The target is a glutaredoxin family protein from Gammaproteobacteria, possibly a single domain of it. Its site combines a helical face with a neighbouring strand and the loop between them.

Target sequence: MTRRVAKLYVTDDCSLCDIALDMLIRSKVMSGVVLTTVDVALDDDLFTTYGDLIPVLAYAGNTMNWPFTMTDIESFIAQSEKRS

Starting nanobody, 125 residues: QVQLVESGGGLVQTGGSLRLSCAASGRTSEIKSVGWFRQAPGKEREFVSSIRWSGGRTFYANSVKGRFTISRDNAKNTVYLQMNSLKAEDTAVYYCAASTDENVIIINRDGVDYWGQGTQVTVSS

In silico complex, binder last:
């Protein structure tokens, strides 16, 4: 089966990114989803797109910007599964 | 190949402590993170804790936060899980896990590339 991968767009030393990571660790909906991080500071296009929006959760071609709650994560993953 | 061998399991009373070890061998330079999972009879294997090789950043399942501490011995390719204030619900086979992908955060079994064989922890009243 195709590996399901979520990306969290972040930078180093980002306290909001740390909060988002803790939420993802606690979210049962992430079962079956590999979590990765992408450092936006390493790519000019990514920094332009996401630098003021981080942390940004990306999955199945969709994105969700901060702020979000654990309920928002659950809805985002479930809805992205249906639309992908 | 990477091999992971767990040790330190056993029988302990509620409220007690145990220290698990995971010794890595083989192509250990490929390891980017190590974690602990556990599996109770009739349940799915669940995430307990993980540590990144670079920077030493740690992650914990909510059920063990404040009671368990993951750490790494820089010199020995060994990761430890210090388990304090043990409860009956902590009874399980504990597995060491490793990822070789520097971008992956081990928070579930889908991020794992290598598994150990497991060590039994039994917590009795």
């Amino acid at each position: 089966m195709t590996r399901r991968v979520a990306k969290l767009y972040v930078t180093d030393d980002c306290s909001l990114c740390d909060i988002a990571l803790d939420m993802l660790i606690r979210s049962k909906v992430m079962s079956g989803v590999v979590l990765t991080t992408v450092d936006v500071a390493l790519d000019d296009d990514l920094f332009t797109t996401y630098g003021d929006l981080i942390p940004v959760l990306a999955y199945a071609g969709n994105t969700m910007n901060w702020p979000f709650t654990m309920t928002d994560i659950e809805s985002f993953i479930a809805q992205s599964e249906k639309r992908s | 190949q990477v091999q992971l061998v767990e040790s330190g399991g056993g029988l302990v009373q509620t409220g007690g402590s145990l220290r698990l070890s995971c010794a890595a061998s083989g192509r250990t330079s490929e390891i980017k993170s190590v974690g602990w999972f556990r599996q109770a009879p009739g349940k799915e294997r669940e995430f307990v804790s993980s540590i990144r090789w670079s920077g030493g950043r740690t992650f914990y399942a909510n059920s063990v936060k404040g009671r368990f501490t993951i750490s790494r011995d820089n010199a020995k390719n060994t990761v430890y899980l210090q388990m304090n204030s043990l409860k009956a619900e902590d009874t399980a086979v504990y597995y060491c896990a490793a990822s070789t992908d520097e971008n992956v955060i081990i928070i579930n079994r889908d991020g794992v590339d290598y598994w150990g064989q497991g060590t039994q922890v039994t917590v009795s009243s």

Numbering runs sequentially along each chain and follows no antibody scheme. All structures and outcomes here are computed, and none has been confirmed by experiment.

The target's helical face offers hydrophobic L21, I25 and M30 beside charged D18, D22 and R26. The strand runs from V34 to T37, just after loop residues G32 and V33. Every edit is to the nanobody, and each mutant is built on the incumbent, the best design so far.

## Mutant 1: R52K

In CDR2, R52 only grazes the target's T37. R52K is predicted to perform better than the starting design and becomes the incumbent. K52 holds no steady contact, while the binder's framework residue N62 now rests against target R26. Arginine's bulky head may fit poorly here, but the contacts give no clear explanation.

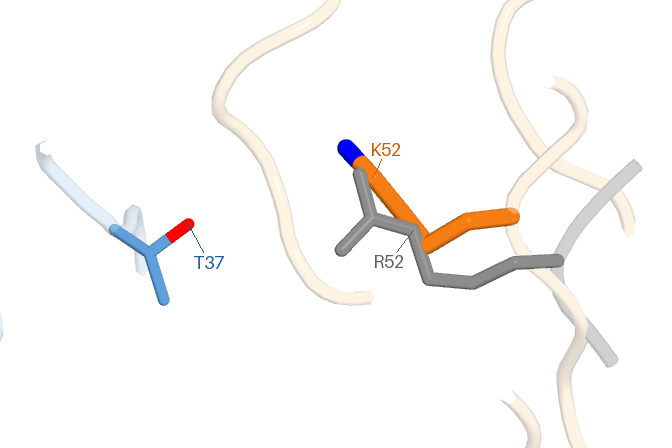
R52K beside target T37, with the old side chain gray, the new one orange and target residues blue. Here and below, any dashes link polar atoms that lie close in one sampled model; the text counts only contacts that most of the models share.

## Mutant 2: V104L/I105Y

In CDR3, V104 lies against target V34, while I105 pairs its backbone with L35 and touches L35 and T37. The mutant's affinity is estimated to be lower than the incumbent's, so it is dropped. L104 reaches V34 and T36, and Y105 makes a backbone hydrogen bond to T36 instead of L35. The pose shifts, pulling binder F59 off target I25. Disturbed strand pairing is a plausible cause, though the edits are confounded.

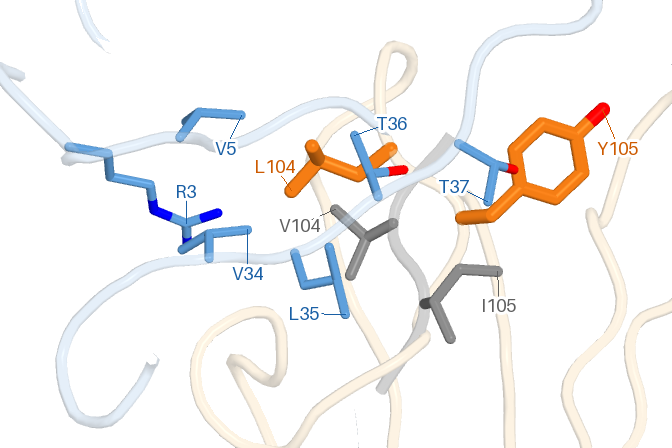
V104L/I105Y with target R3, V5 and V34 to T37.

## Mutant 3: I105Y

This edit alone replaces the isoleucine that pairs with target L35 and leans on T37. Against the incumbent, I105Y loses heavily on predicted affinity, and no reliable pose emerges. Tyrosine is probably too large for this spot, and may also account for the previous loss.

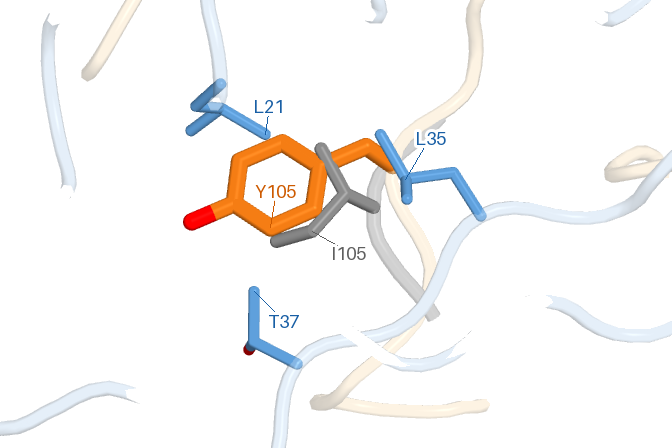
I105Y with target L21, L35 and T37.

## Mutant 4: N108D

N108 in CDR3 hydrogen-bonds to the backbone of target M30 and V33. One would expect N108D to bind far more weakly than the incumbent. D108 bonds to the G32 backbone instead, and binder D110 loses its own bond there. Asparagine can donate hydrogen bonds to backbone carbonyls and aspartate cannot, which likely explains the loss. Repulsion from D110 may add to it.

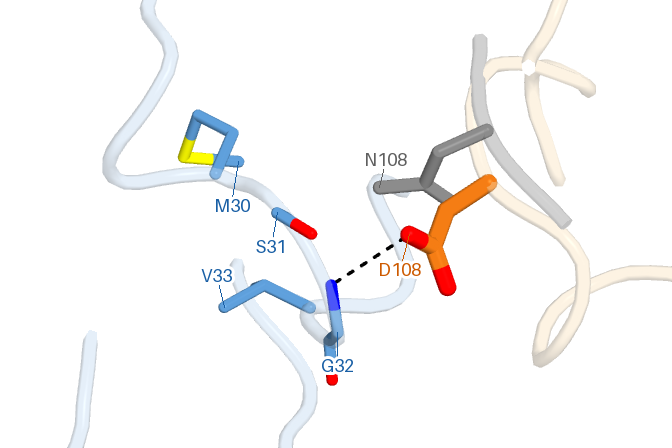
N108D with target M30, S31, G32 and V33.

## Mutant 5: I107F

I107 in CDR3 sits on the target's hydrophobic I25, M30 and L35. I107F is predicted to outperform the incumbent and is carried forward. The ring spans L21, I25, L35, T36 and T37, probably filling the space between helix and strand more fully. The pose also shifts: binder R57 trades its salt bridge with target D18 for D12 and D39, binder E44 pairs with target K28, and binder F59 leaves I25.

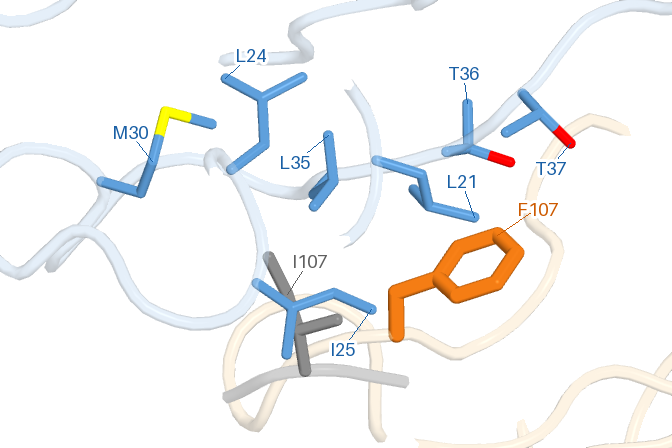
I107F with target L21, L24, I25, M30 and L35 to T37.

## Mutant 6: D113N

D113 in CDR3 forms a salt bridge with target R3. The estimated affinity of D113N is close to that of the incumbent, which stays. N113 has no lasting contact, so this bridge appears to contribute little.

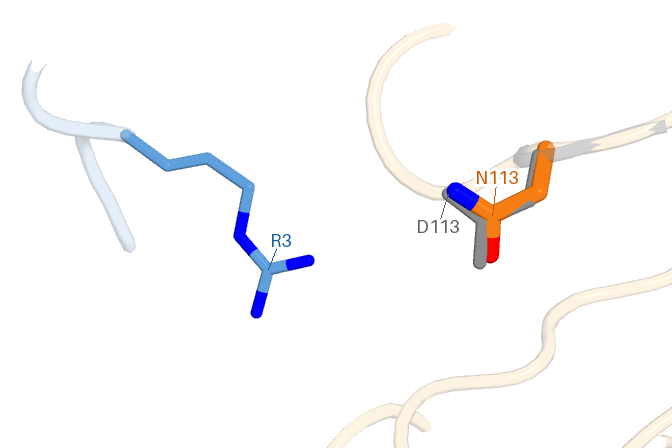
D113N with target R3.

## Mutant 7: V104T

V104 rests on target V34. Against the incumbent, V104T loses on computed affinity and is set aside. T104 only brushes V34 and T36, and the salt bridges from binder E44 to target K28 and binder D101 to target R3 disappear. Threonine has valine's shape but swaps a methyl for a hydroxyl, which probably suits the greasy V34 less well.

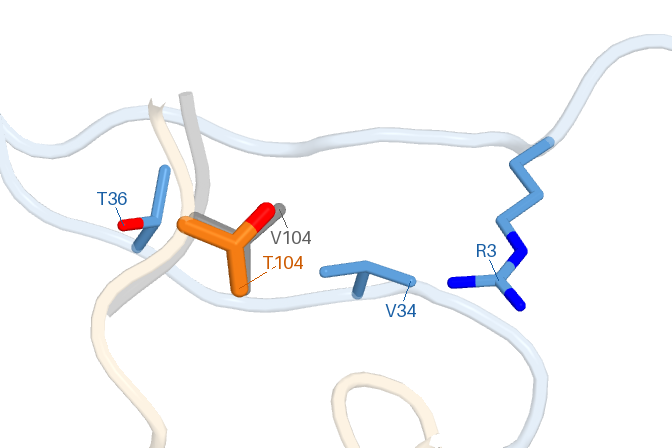
V104T with target R3, V34 and T36.

## Mutant 8: D110T

D110 in CDR3 hydrogen-bonds to the backbone of target G32 and lies along G32, V33 and V34. One would expect D110T to bind more weakly, so the incumbent stands. T110 touches G32 and V34 without the hydrogen bond. The pose shifts, returning binder F59 to target I25 while binder F47 leaves it. These contacts do not single out a cause.

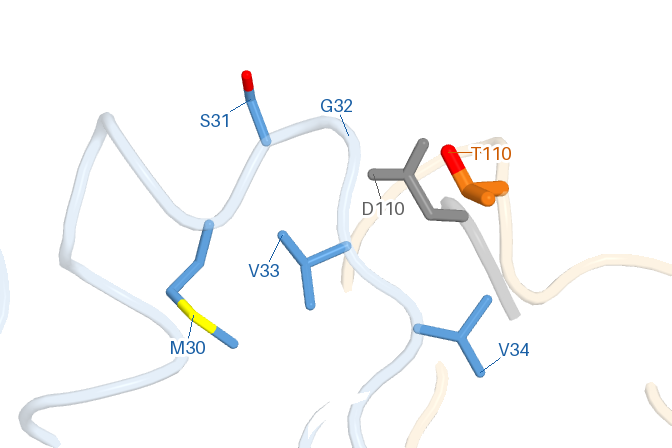
D110T with target M30 to V34.

## Mutant 9: D110F

The same aspartate, bonded to the target's G32 backbone, now becomes aromatic. D110F is predicted to perform on par with the incumbent and is not kept. F110 covers S31 through V34. The hydrogen bond therefore seems dispensable, perhaps because broader surface contact makes up for it.

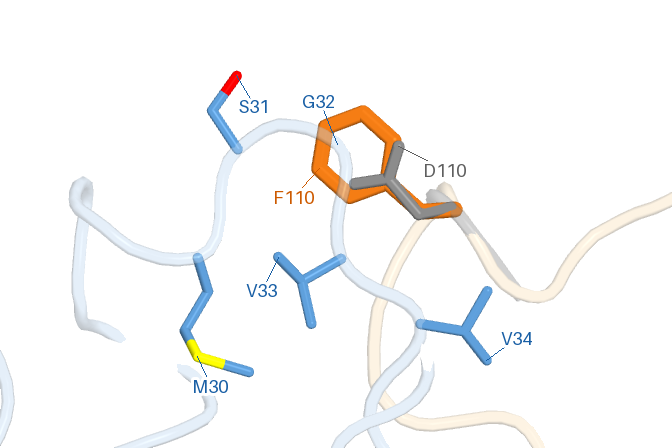
D110F with target M30 to V34.

## Mutant 10: F107Y

F107 contacts target L21, I25, L35, T36 and T37. The affinity of F107Y is estimated to be near that of the incumbent, which remains. In a shifted pose, Y107 sits against I25, M30 and L35 and hydrogen-bonds to the backbone of M30 and V33. Either ring seems to suit this patch, with no net benefit from the hydroxyl.

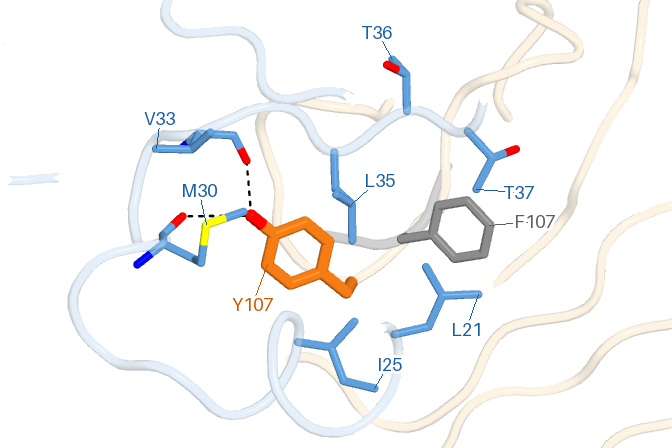
F107Y with target L21, I25, M30, V33 and L35 to T37.

## Mutant 11: G111I/D113I

In CDR3, G111 lightly touches target R3 and V34, and D113 pairs with R3. The mutant loses to the incumbent by a wide margin on predicted affinity, with no dependable pose. Since D113N gives up the salt bridge harmlessly, suspicion falls on crowding or backbone strain at 111. An effect of isoleucine at 113 cannot be excluded.

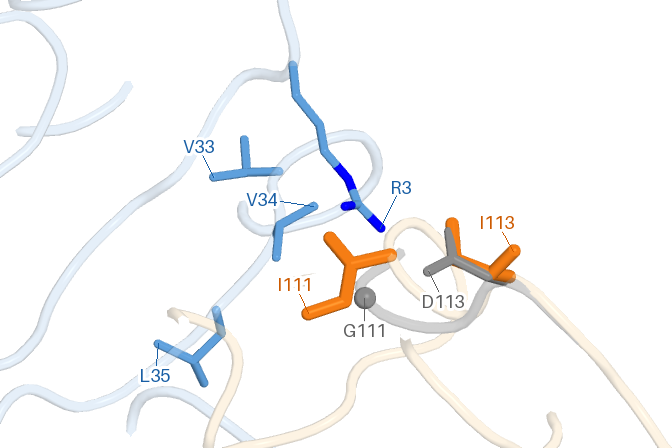
G111I/D113I laid onto the earlier design's pose, with target R3, V33, V34 and L35.

## Mutant 12: W53G/D110N

W53 in CDR2 has no stable target contact, while D110 bonds to the target's G32 backbone and touches G32 to V34. One would expect this mutant to bind more tightly than the incumbent, and both edits are kept. G53 makes no steady contact either, and N110 touches only G32. The pose shifts so that binder K52 hydrogen-bonds to target T37 and binder R57 regains target D18. The gain may come from this reseating, but neither edit can be credited alone.

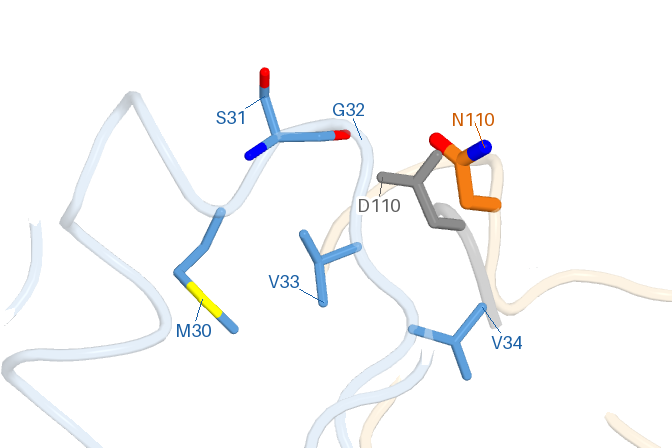
D110N with target M30 to V34.

## Mutant 13: F59H

F59 in CDR2 now covers target L21 and I25. F59H is predicted to perform far worse than the incumbent and is discarded. H59 merely skims T37 in a shifted pose, and the binder loses its K52 contacts with T37 and its R57 bridge to D18. The smaller, more polar ring is probably a poor partner for the helix's aliphatic side chains.

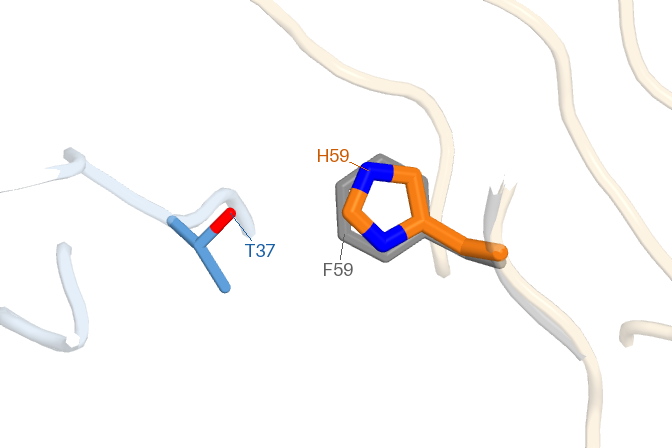
F59H near target T37, with the old binder laid onto the new pose.

## Mutant 14: K52L

K52 touches target T37 and hydrogen-bonds to it. The affinity of K52L is estimated to be higher than the incumbent's, and it takes over. L52 keeps the contact without the bond, and binder R57 gains a hydrogen bond to the backbone of target T11. Leucine may meet threonine's methyl group without the cost of partly burying a charge.

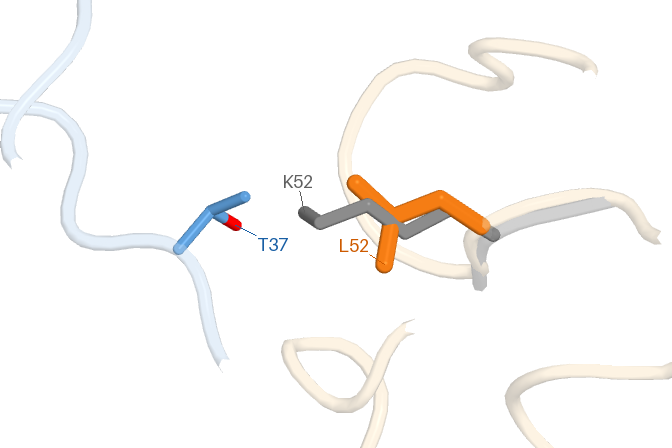
K52L with target T37.

## Mutant 15: V104M/G111M

V104 lies on target V34, which G111 just reaches. Against the incumbent, the mutant loses badly on computed affinity, and no trustworthy pose is found. Long side chains may crowd each other around V34. Both mutants that replace G111 fare very poorly, although neither isolates that edit.

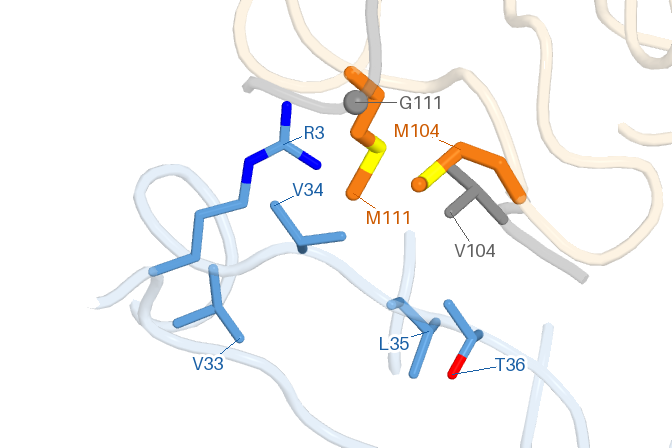
V104M/G111M with target R3 and V33 to T36.

## Mutant 16: N103D/I105V

In CDR3, N103 pairs its backbone with target T37, and I105 pairs with L35 while contacting L21, L35 and T37. One would expect this mutant to bind far more weakly, so the incumbent holds. D103 only grazes T36, and V105 makes a backbone bond to T36. The pose shifts, and binder L52 leaves T37. The strand pairing appears to slip out of register, and either edit could be responsible.

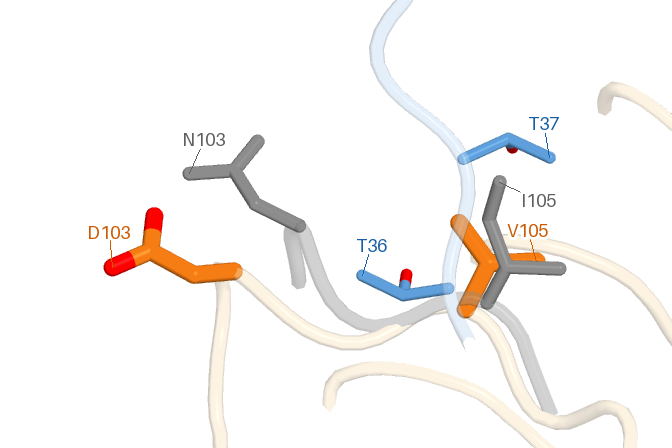
N103D/I105V with target T36 and T37, the old binder laid onto the new pose.

## What this target wants

The best design overall is mutant 14, which differs from the start by R52L/W53G/I107F/D110N. It is predicted to bind far better than the starting nanobody, and its interface is modelled with confidence.

Final sequence: QVQLVESGGGLVQTGGSLRLSCAASGRTSEIKSVGWFRQAPGKEREFVSSILGSGGRTFYANSVKGRFTISRDNAKNTVYLQMNSLKAEDTAVYYCAASTDENVIIFNRNGVDYWGQGTQVTVSS

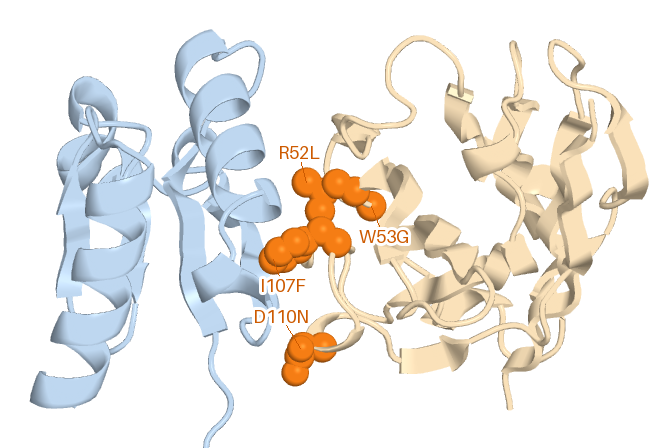
The final complex, with the target pale blue, the binder pale orange and side chains that differ from the start as orange spheres.

The predictions favor a CDR3 that pairs with the target's strand, through backbone bonds from binder N103 to T37 and binder I105 to L35. They favor valine at 104 against target V34, isoleucine at 105, and an aromatic ring at 107 over target I25, M30 and L35. Position 108 appears to need a hydrogen-bond donor such as asparagine for the target backbone at M30, S31 and V33.

In CDR2, they favor phenylalanine at 59 on target L21 and I25, and leucine at 52 against T37. Binder R57 and K65 form salt bridges with target D18 and D22, though neither is tested by an edit. The binder's charges at 110 and 113 look dispensable, and N110 is supported only together with G53.

The predictions argue against tyrosine at 105, aspartate at 108, histidine at 59 and threonine at 104 or 110. On the evidence of paired edits only, they also discourage N103D/I105V and bulky replacements for G111.